Researcher: Which surface of the target does this nanobody cover?

Modeller: A mostly helical patch on HycH, a formate hydrogenlyase maturation protein from Enterobacterales, where leucines lie among charged and polar side chains. All structures and effects here are computed, and none is confirmed by experiment.

Researcher: The target sequence is: MSETVVFSQLSRKFIDENDATPAEAQQVVYYSLAIGHHLGIIDCLEAALSCPWEAYLAWIATLEEGSEARRKMEGVPKYGEIVIDFNHVQMLAHAFDRALAVQTPEQQAWSKQMLSMLHDIHQESAIYLMVRRHRD

The starting nanobody is: QVQLQESGGGLVQPGGSLRLSCAASGLTSNNYMASWYRQAPGKERELVATTLSSLGLTQYADSVKGRFTISRDNAKNTVSLQMNSLKPEDTAVYYCNLFLPGRLNNPEYWGQGTQVTVSS

Folding the sequences together gives this model.
Amino acid sequence: MSETVVFSQLSRKFIDENDATPAEAQQVVYYSLAIGHHLGIIDCLEAALSCPWEAYLAWIATLEEGSEARRKMEGVPKYGEIVIDFNHVQMLAHAFDRALAVQTPEQQAWSKQMLSMLHDIHQESAIYLMVRRHRD
Amino acid sequence: QVQLQESGGGLVQPGGSLRLSCAASGLTSNNYMASWYRQAPGKERELVATTLSSLGLTQYADSVKGRFTISRDNAKNTVSLQMNSLKPEDTAVYYCNLFLPGRLNNPEYWGQGTQVTVSS
């Protein structure tokens, strides 16, 4: 068994159409939608980026020390989860782009996938990411 | 389906310039991240420059900052690398790379490479 960090892409439009769910219940709803899509029960798009826990930590350590982006991504080890939305796109995109030159090929692939997901939020601001530590 | 062909490499004296070009065929979108990588003999491939225009991103390896410039011509599906003030340590095979974000996967394409040799 290993721990992972899972990135899930969700849309507020999808959730808002269903109900006005409190914040704590929204986490369960968001994760349930991602699981349902994985199982083919719900037709929603999941970003499906999954990193082993130790590899996630090493990857985030390539971001500039003391930067807002590094502090944001370190929220996963600190709080167990973070939400990335439209307000974070430019700050995170610049940080991951700047880090590419010092990353391993595997870390570069994850950073390119991250940049792709940030691009999706940039194009459609109702999209957001939930990044969560997960025990499989 | 997507094919990349690099050109513009060659032999140049230290301090000289070259302009590499990467022609992409089979593209259906301008939504891609473009990069140049290089690999010297006996070394691992390294990132040289990258750009994602939709987010206003352009970044260079520290070793080439101020000397190299990546650019795109979306009308011609061409990615270029202007290399100025070339040094012997810039000698390598240079590869064009495109990363295409997609709904179900994010395909990545590589060219066959073009040789750049900087010798005194």
């Amino acid at each position: 068994m290993s721990e992972t960090v899972v990135f899930s892409q969700l849309s507020r439009k999808f959730i808002d159409e269903n109900d006005a769910t409190p914040a704590e219940a929204q986490q369960v709803v968001y994760y349930s939608l991602a699981i349902g899509h994985h199982l083919g029960i719900i037709d929603c798009l999941e970003a499906a980026l999954s990193c082993p826990w130790e590899a996630y930590l090493a990857w985030i350590a390539t971001l500039e020390e003391g930067s807002e982006a590094r502090r944001k991504m370190e929220g996963v080890p600190k709080y167990g989860e973070i939400v990335i939305d439209f307000n974070h796109v430019q700050m995170l995109a610049h940080a991951f782009d700047r880090a590419l030159a010092v990353q391993t090929p595997e870390q570069q692939a994850w950073s390119k996938q991250m940049l792709s997901m940030l691009h999706d939020i940039h194009q459609e601001s109702a999209i957001y990411l939930m990044v969560r530590r997960h025990r499989d | 389906q997507v094919q990349l062909q690099e050109s513009g490499g060659g032999l140049v004296q230290p301090g000289g310039s070259l302009r590499l070009s990467c022609a992409a065929s089979g593209l259906t979108s301008n939504n891609y991240m473009a990069s140049w990588y290089r690999q010297a003999p006996g070394k691992e491939r390294e990132l040289v420059a990258t750009t994602l225009s939709s987010l206003g991103l352009t970044q260079y390896a520290d070793s080439v900052k101020g000397r190299f410039t990546i650019s795109r011509d979306n009308a011609k599906n061409t990615v270029s690398l202007q290399m100025n003030s070339l040094k012997p340590e810039d000698t390598a095979v240079y590869y064009c790379n495109l990363f295409l974000p997609g709904r179900l996967n994010n395909p990545e394409y590589w060219g066959q490479g073009t040789q750049v040799t900087v010798s005194s």

Numbering runs sequentially along each chain, without an antibody scheme. How do the two meet?

Modeller: The binder's CDR1 touches target L115 and H119, while CDR2 reaches from target A93, H94 and D97 to H119 and H122. CDR3 and framework Y37 gather around target K112. Each mutant is compared with the parent sequence, meaning the best design so far.

Researcher: Does M33I+Q59N help or hurt?

Modeller: It is predicted to help, and becomes the parent sequence. In CDR1, branched I33 keeps methionine's contact with target L115 and adds K112. In CDR2, the shorter N59 still rests against target D97 and now hydrogen bonds to its backbone. Either edit could be responsible.

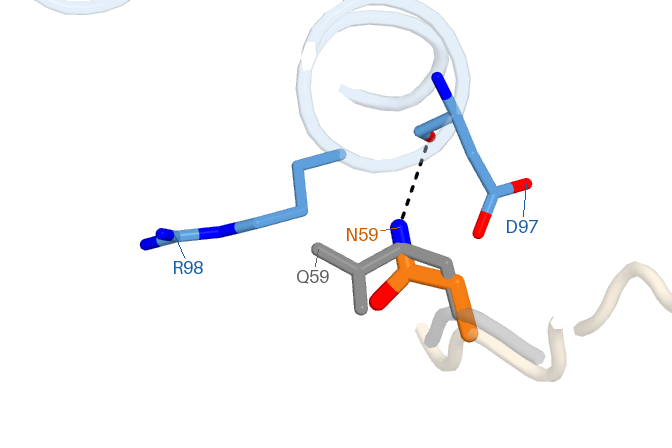
Q59N beside target D97 and R98, with the old side chain gray, the new one orange and target residues blue. These views use one predicted model apiece and draw its polar contacts as dashes; the text counts only contacts that most of the models share.

Researcher: Would L104G be a gain or a loss for binding?

Modeller: Neither, by prediction, so the parent sequence stays. This CDR3 position makes no lasting target contact as leucine or glycine, which may explain the tolerance. Elsewhere, binder L55 picks up target L118 and H119 without evident benefit.

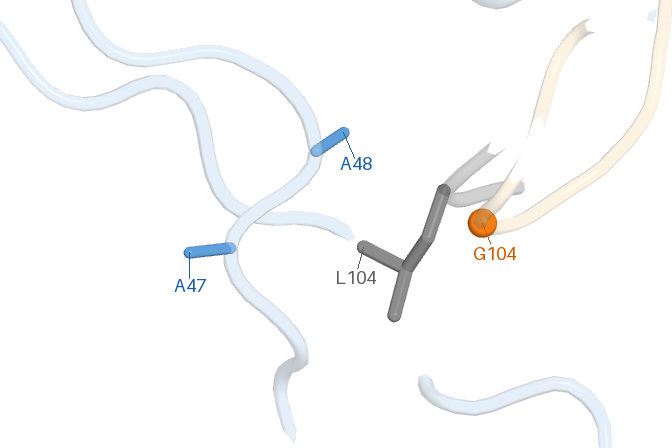
L104G, shown with target A47 and A48.

Researcher: What does S35R+F99Y do to affinity?

Modeller: It sharply reduces predicted affinity. In the parent sequence, CDR1's S35 grazes target K112, and CDR3's F99 lies against K112 and Q113. The mutant cannot be placed reliably. Arginine might crowd and repel the lysine, or tyrosine's hydroxyl might fit poorly, but their effects are not separated.

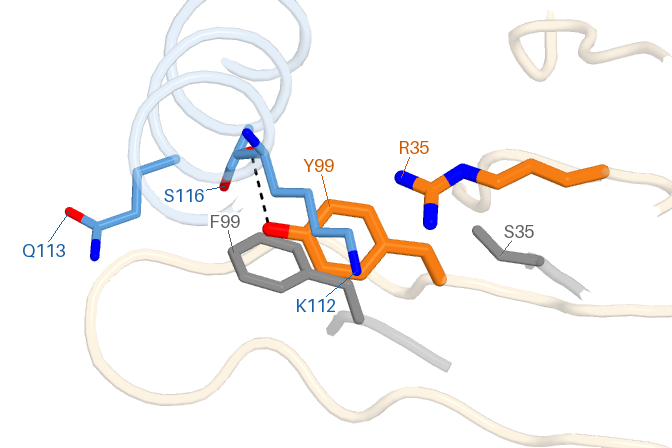
S35R+F99Y with target K112, Q113 and S116.

Researcher: Is N59Q+P101L+N105I bad news for binding?

Modeller: No, it is very good news in the predictions, and all three edits carry forward. Restored Q59 gives up the backbone hydrogen bond but touches target D97 and R98. In CDR3, L101 meets target S116 and H119 as proline did, while position 105 has no stable contact before or after. Leucine may fill the space better or free the loop's backbone, though the contacts do not single out a cause.

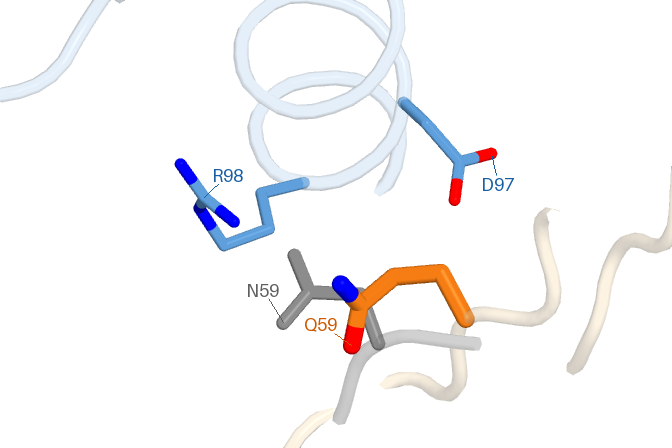
N59Q beside target D97 and R98.

Researcher: Does I33A+N106Y+E108D compromise binding relative to the parent sequence?

Modeller: Yes, modelled binding suffers badly. Alanine at 33 loses isoleucine's packing against target K112 and L115. In CDR3, Y106 forfeits asparagine's hydrogen bond to target S116, while the shorter D108 preserves the salt bridge to K112. The lost contacts are the likelier culprits.

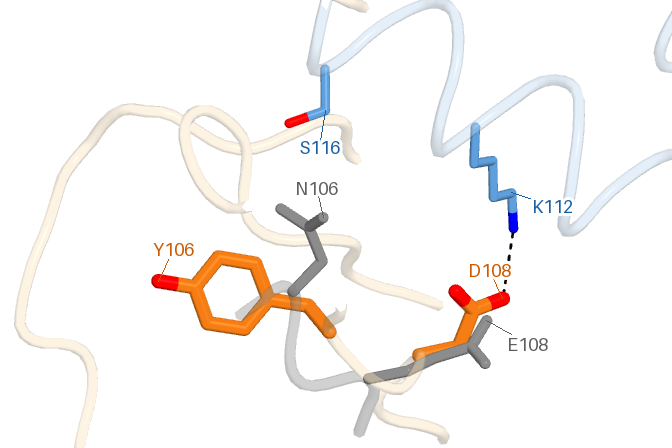
N106Y+E108D with target K112 and S116.

Researcher: Is F99L expected to enhance or reduce affinity?

Modeller: It is expected to reduce it greatly. Leucine still touches target K112 but lets go of Q113. Binder S35 gains a hydrogen bond to K112, yet binder E108 loses its salt bridge there, and binder G102 loses its backbone hydrogen bond to target S116. The flat phenyl ring may therefore help position the rest of CDR3.

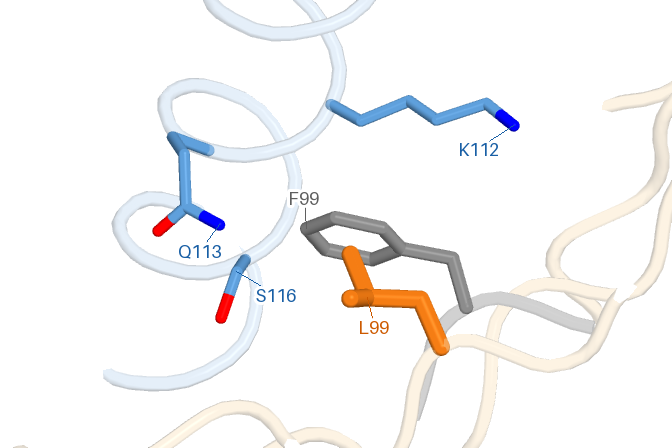
F99L with target K112, Q113 and S116.

Researcher: Does L101A help or hurt?

Modeller: It hurts predicted binding considerably. Leucine spans target S116 and H119, whereas alanine reaches only H119. A methyl group seems too small to cover this stretch of helix.

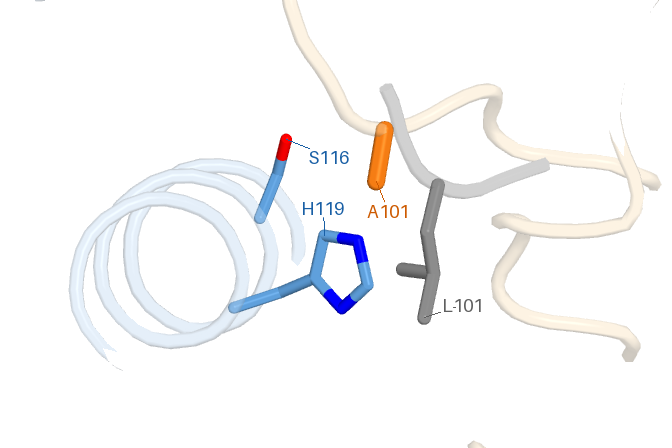
L101A beside target S116 and H119.

Researcher: Would T58D be a gain or a loss?

Modeller: A predicted loss. Either side chain at this CDR2 position only brushes target D97, but aspartate brings a negative charge near another, so repulsion is plausible. Binder N31 also loses contact with target H119.

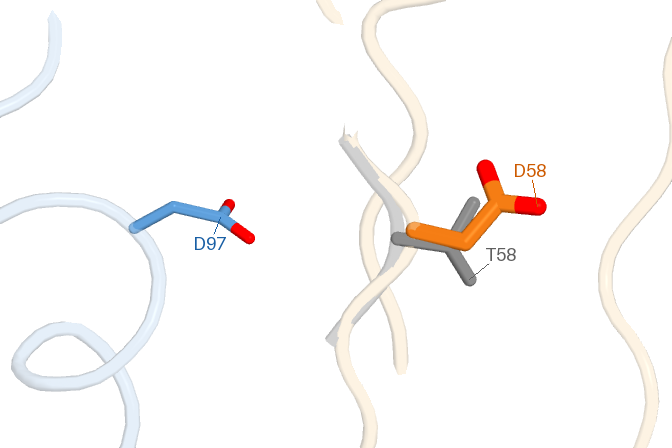
T58D beside target D97.

Researcher: What does N31D do to affinity?

Modeller: It leaves computed affinity about the same, and is not kept. Asparagine and aspartate are similar in shape, and both sit against target H119 from CDR1. The added charge appears to matter little here.

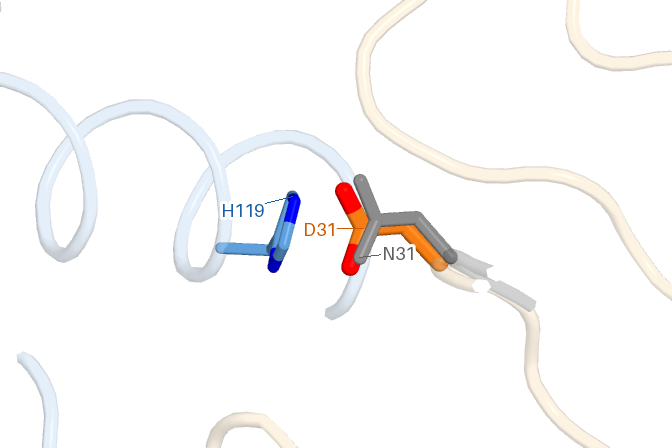
N31D beside target H119.

Researcher: Is F99P bad news for binding?

Modeller: Yes, very bad news by prediction. The ring that lay against target K112 and Q113 is gone, and proline also restricts the backbone and removes its amide hydrogen. That could distort CDR3, although the modelled complex is too uncertain to show new contacts.

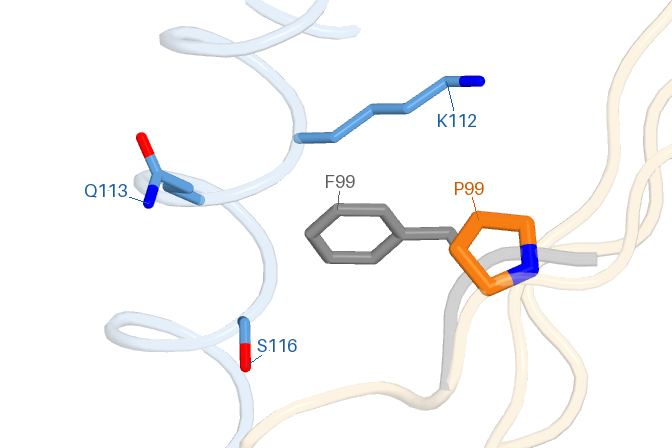
F99P laid onto the parent sequence's pose, with target K112, Q113 and S116.

Researcher: Does L55T+L101T compromise binding?

Modeller: Yes, severely, according to the prediction. In the parent sequence, CDR2's L55 nestles against target L118, H119 and H122, and binder L101 covers S116 and H119. Smaller, more polar threonines probably weaken the packing around that histidine, but no dependable arrangement emerges, and neither edit can be blamed alone.

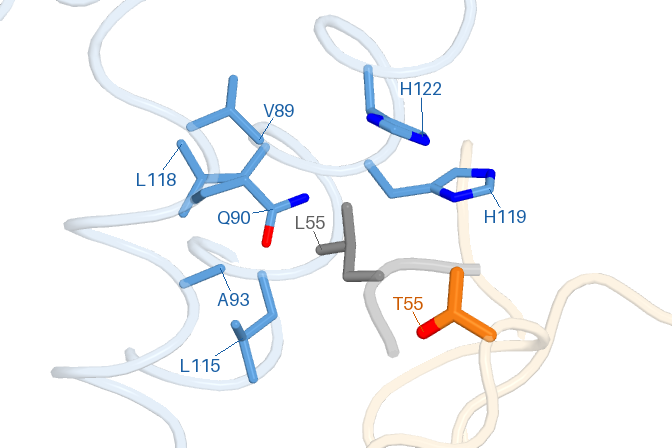
L55T laid onto the parent sequence's pose, with target residues including L118, H119 and H122.

Researcher: Is L52I expected to enhance or reduce affinity?

Modeller: It is expected to enhance it, and joins the parent sequence. Leucine at this CDR2 position hardly reaches target L115, whereas isoleucine settles against both L115 and D97. New hydrogen bonds link binder T50 to target D97 and binder Q59 to target H94. Branching closer to the backbone may seat the whole loop more snugly.

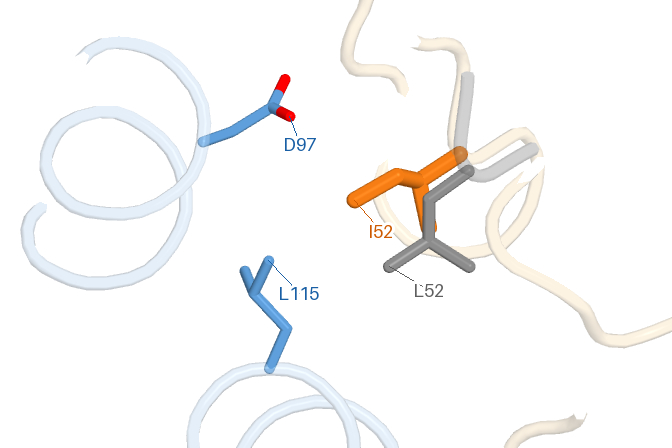
L52I with target D97 and L115.

Researcher: Does R103Y help or hurt?

Modeller: Neither, as modelled, so arginine stays. This CDR3 residue trades packing against target D120 for a glancing touch on S116. Despite their opposite charges, the arginine and aspartate seem to contribute little together.

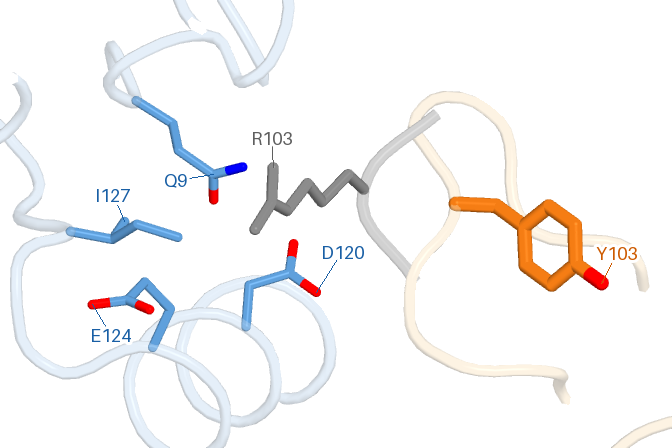
R103Y with target Q9, D120, E124 and I127.

Researcher: Would I33T be a gain or a loss?

Modeller: A large predicted loss. Threonine branches like isoleucine but is smaller and polar, and it fails to hold target K112 and L115. Binder T50 also loses its hydrogen bond to target D97, and binder L55 slips off target H119. Nonpolar bulk at 33 probably suits the target's leucine and the hydrocarbon stem of its lysine.

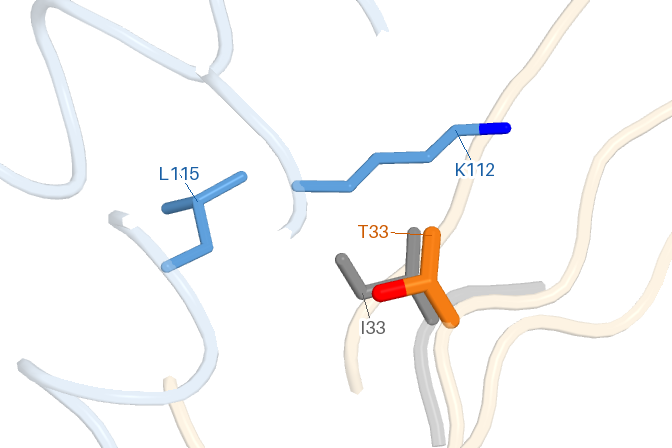
I33T with target K112 and L115.

Researcher: What does L55G+F99I do to affinity?

Modeller: It reduces predicted affinity steeply. Glycine removes the side chain that met target H119 and H122, while isoleucine replaces the ring against K112 and Q113. The mutant has no trustworthy placement, so lost packing is an inference, and either edit could account for it.

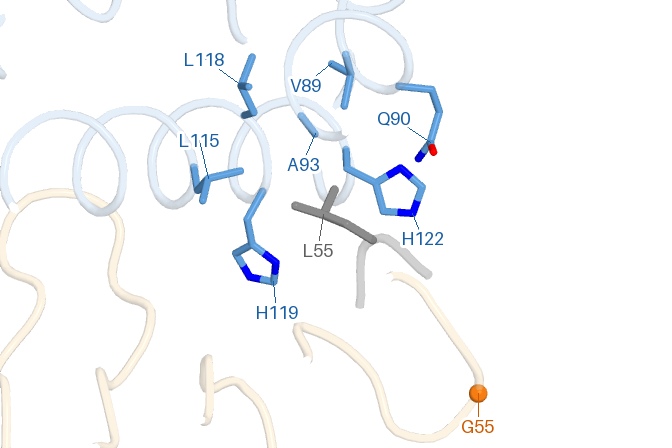
L55G laid onto the parent sequence's pose, with target residues including L115, H119 and H122.

Researcher: Which design comes out best overall?

Modeller: The one carrying M33I+L52I+P101L+N105I, with position 59 back at glutamine. Its interface is confidently modelled, and its predicted binding is far better than the starting nanobody's.

Its sequence is: QVQLQESGGGLVQPGGSLRLSCAASGLTSNNYIASWYRQAPGKERELVATTISSLGLTQYADSVKGRFTISRDNAKNTVSLQMNSLKPEDTAVYYCNLFLLGRLINPEYWGQGTQVTVSS

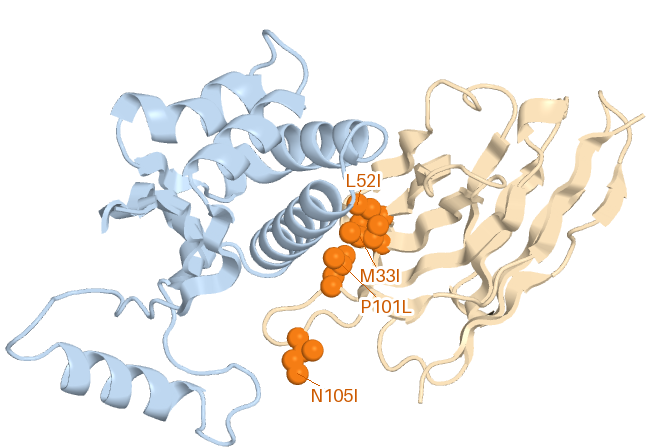
The final complex, with the target pale blue, the binder pale orange and side chains that differ from the start as orange spheres.

Researcher: What does this target want from a binder?

Modeller: The predictions favor nonpolar side chains of particular shapes along the target helix from K112 to H122. The clearest cases in the binder are isoleucines at 33 and 52 against target L115, phenylalanine at 99 against K112 and Q113, and leucine at 101 across S116 and H119. Leucine at 55 probably belongs with them, though it is only changed alongside other edits.

Polar partners surround that packing in the favored design. Binder Y37, N97 and E108 engage target K112, binder T50 and Q59 bond to target D97 and H94, and binder G102 and N106 bond to target S116. Binder positions 31, 103 and 104 tolerate the substitutions tried.

The predictions argue against small or polar residues at 33, shrinking 101, replacing the phenyl ring at 99, and putting a negative charge at 58 beside target D97.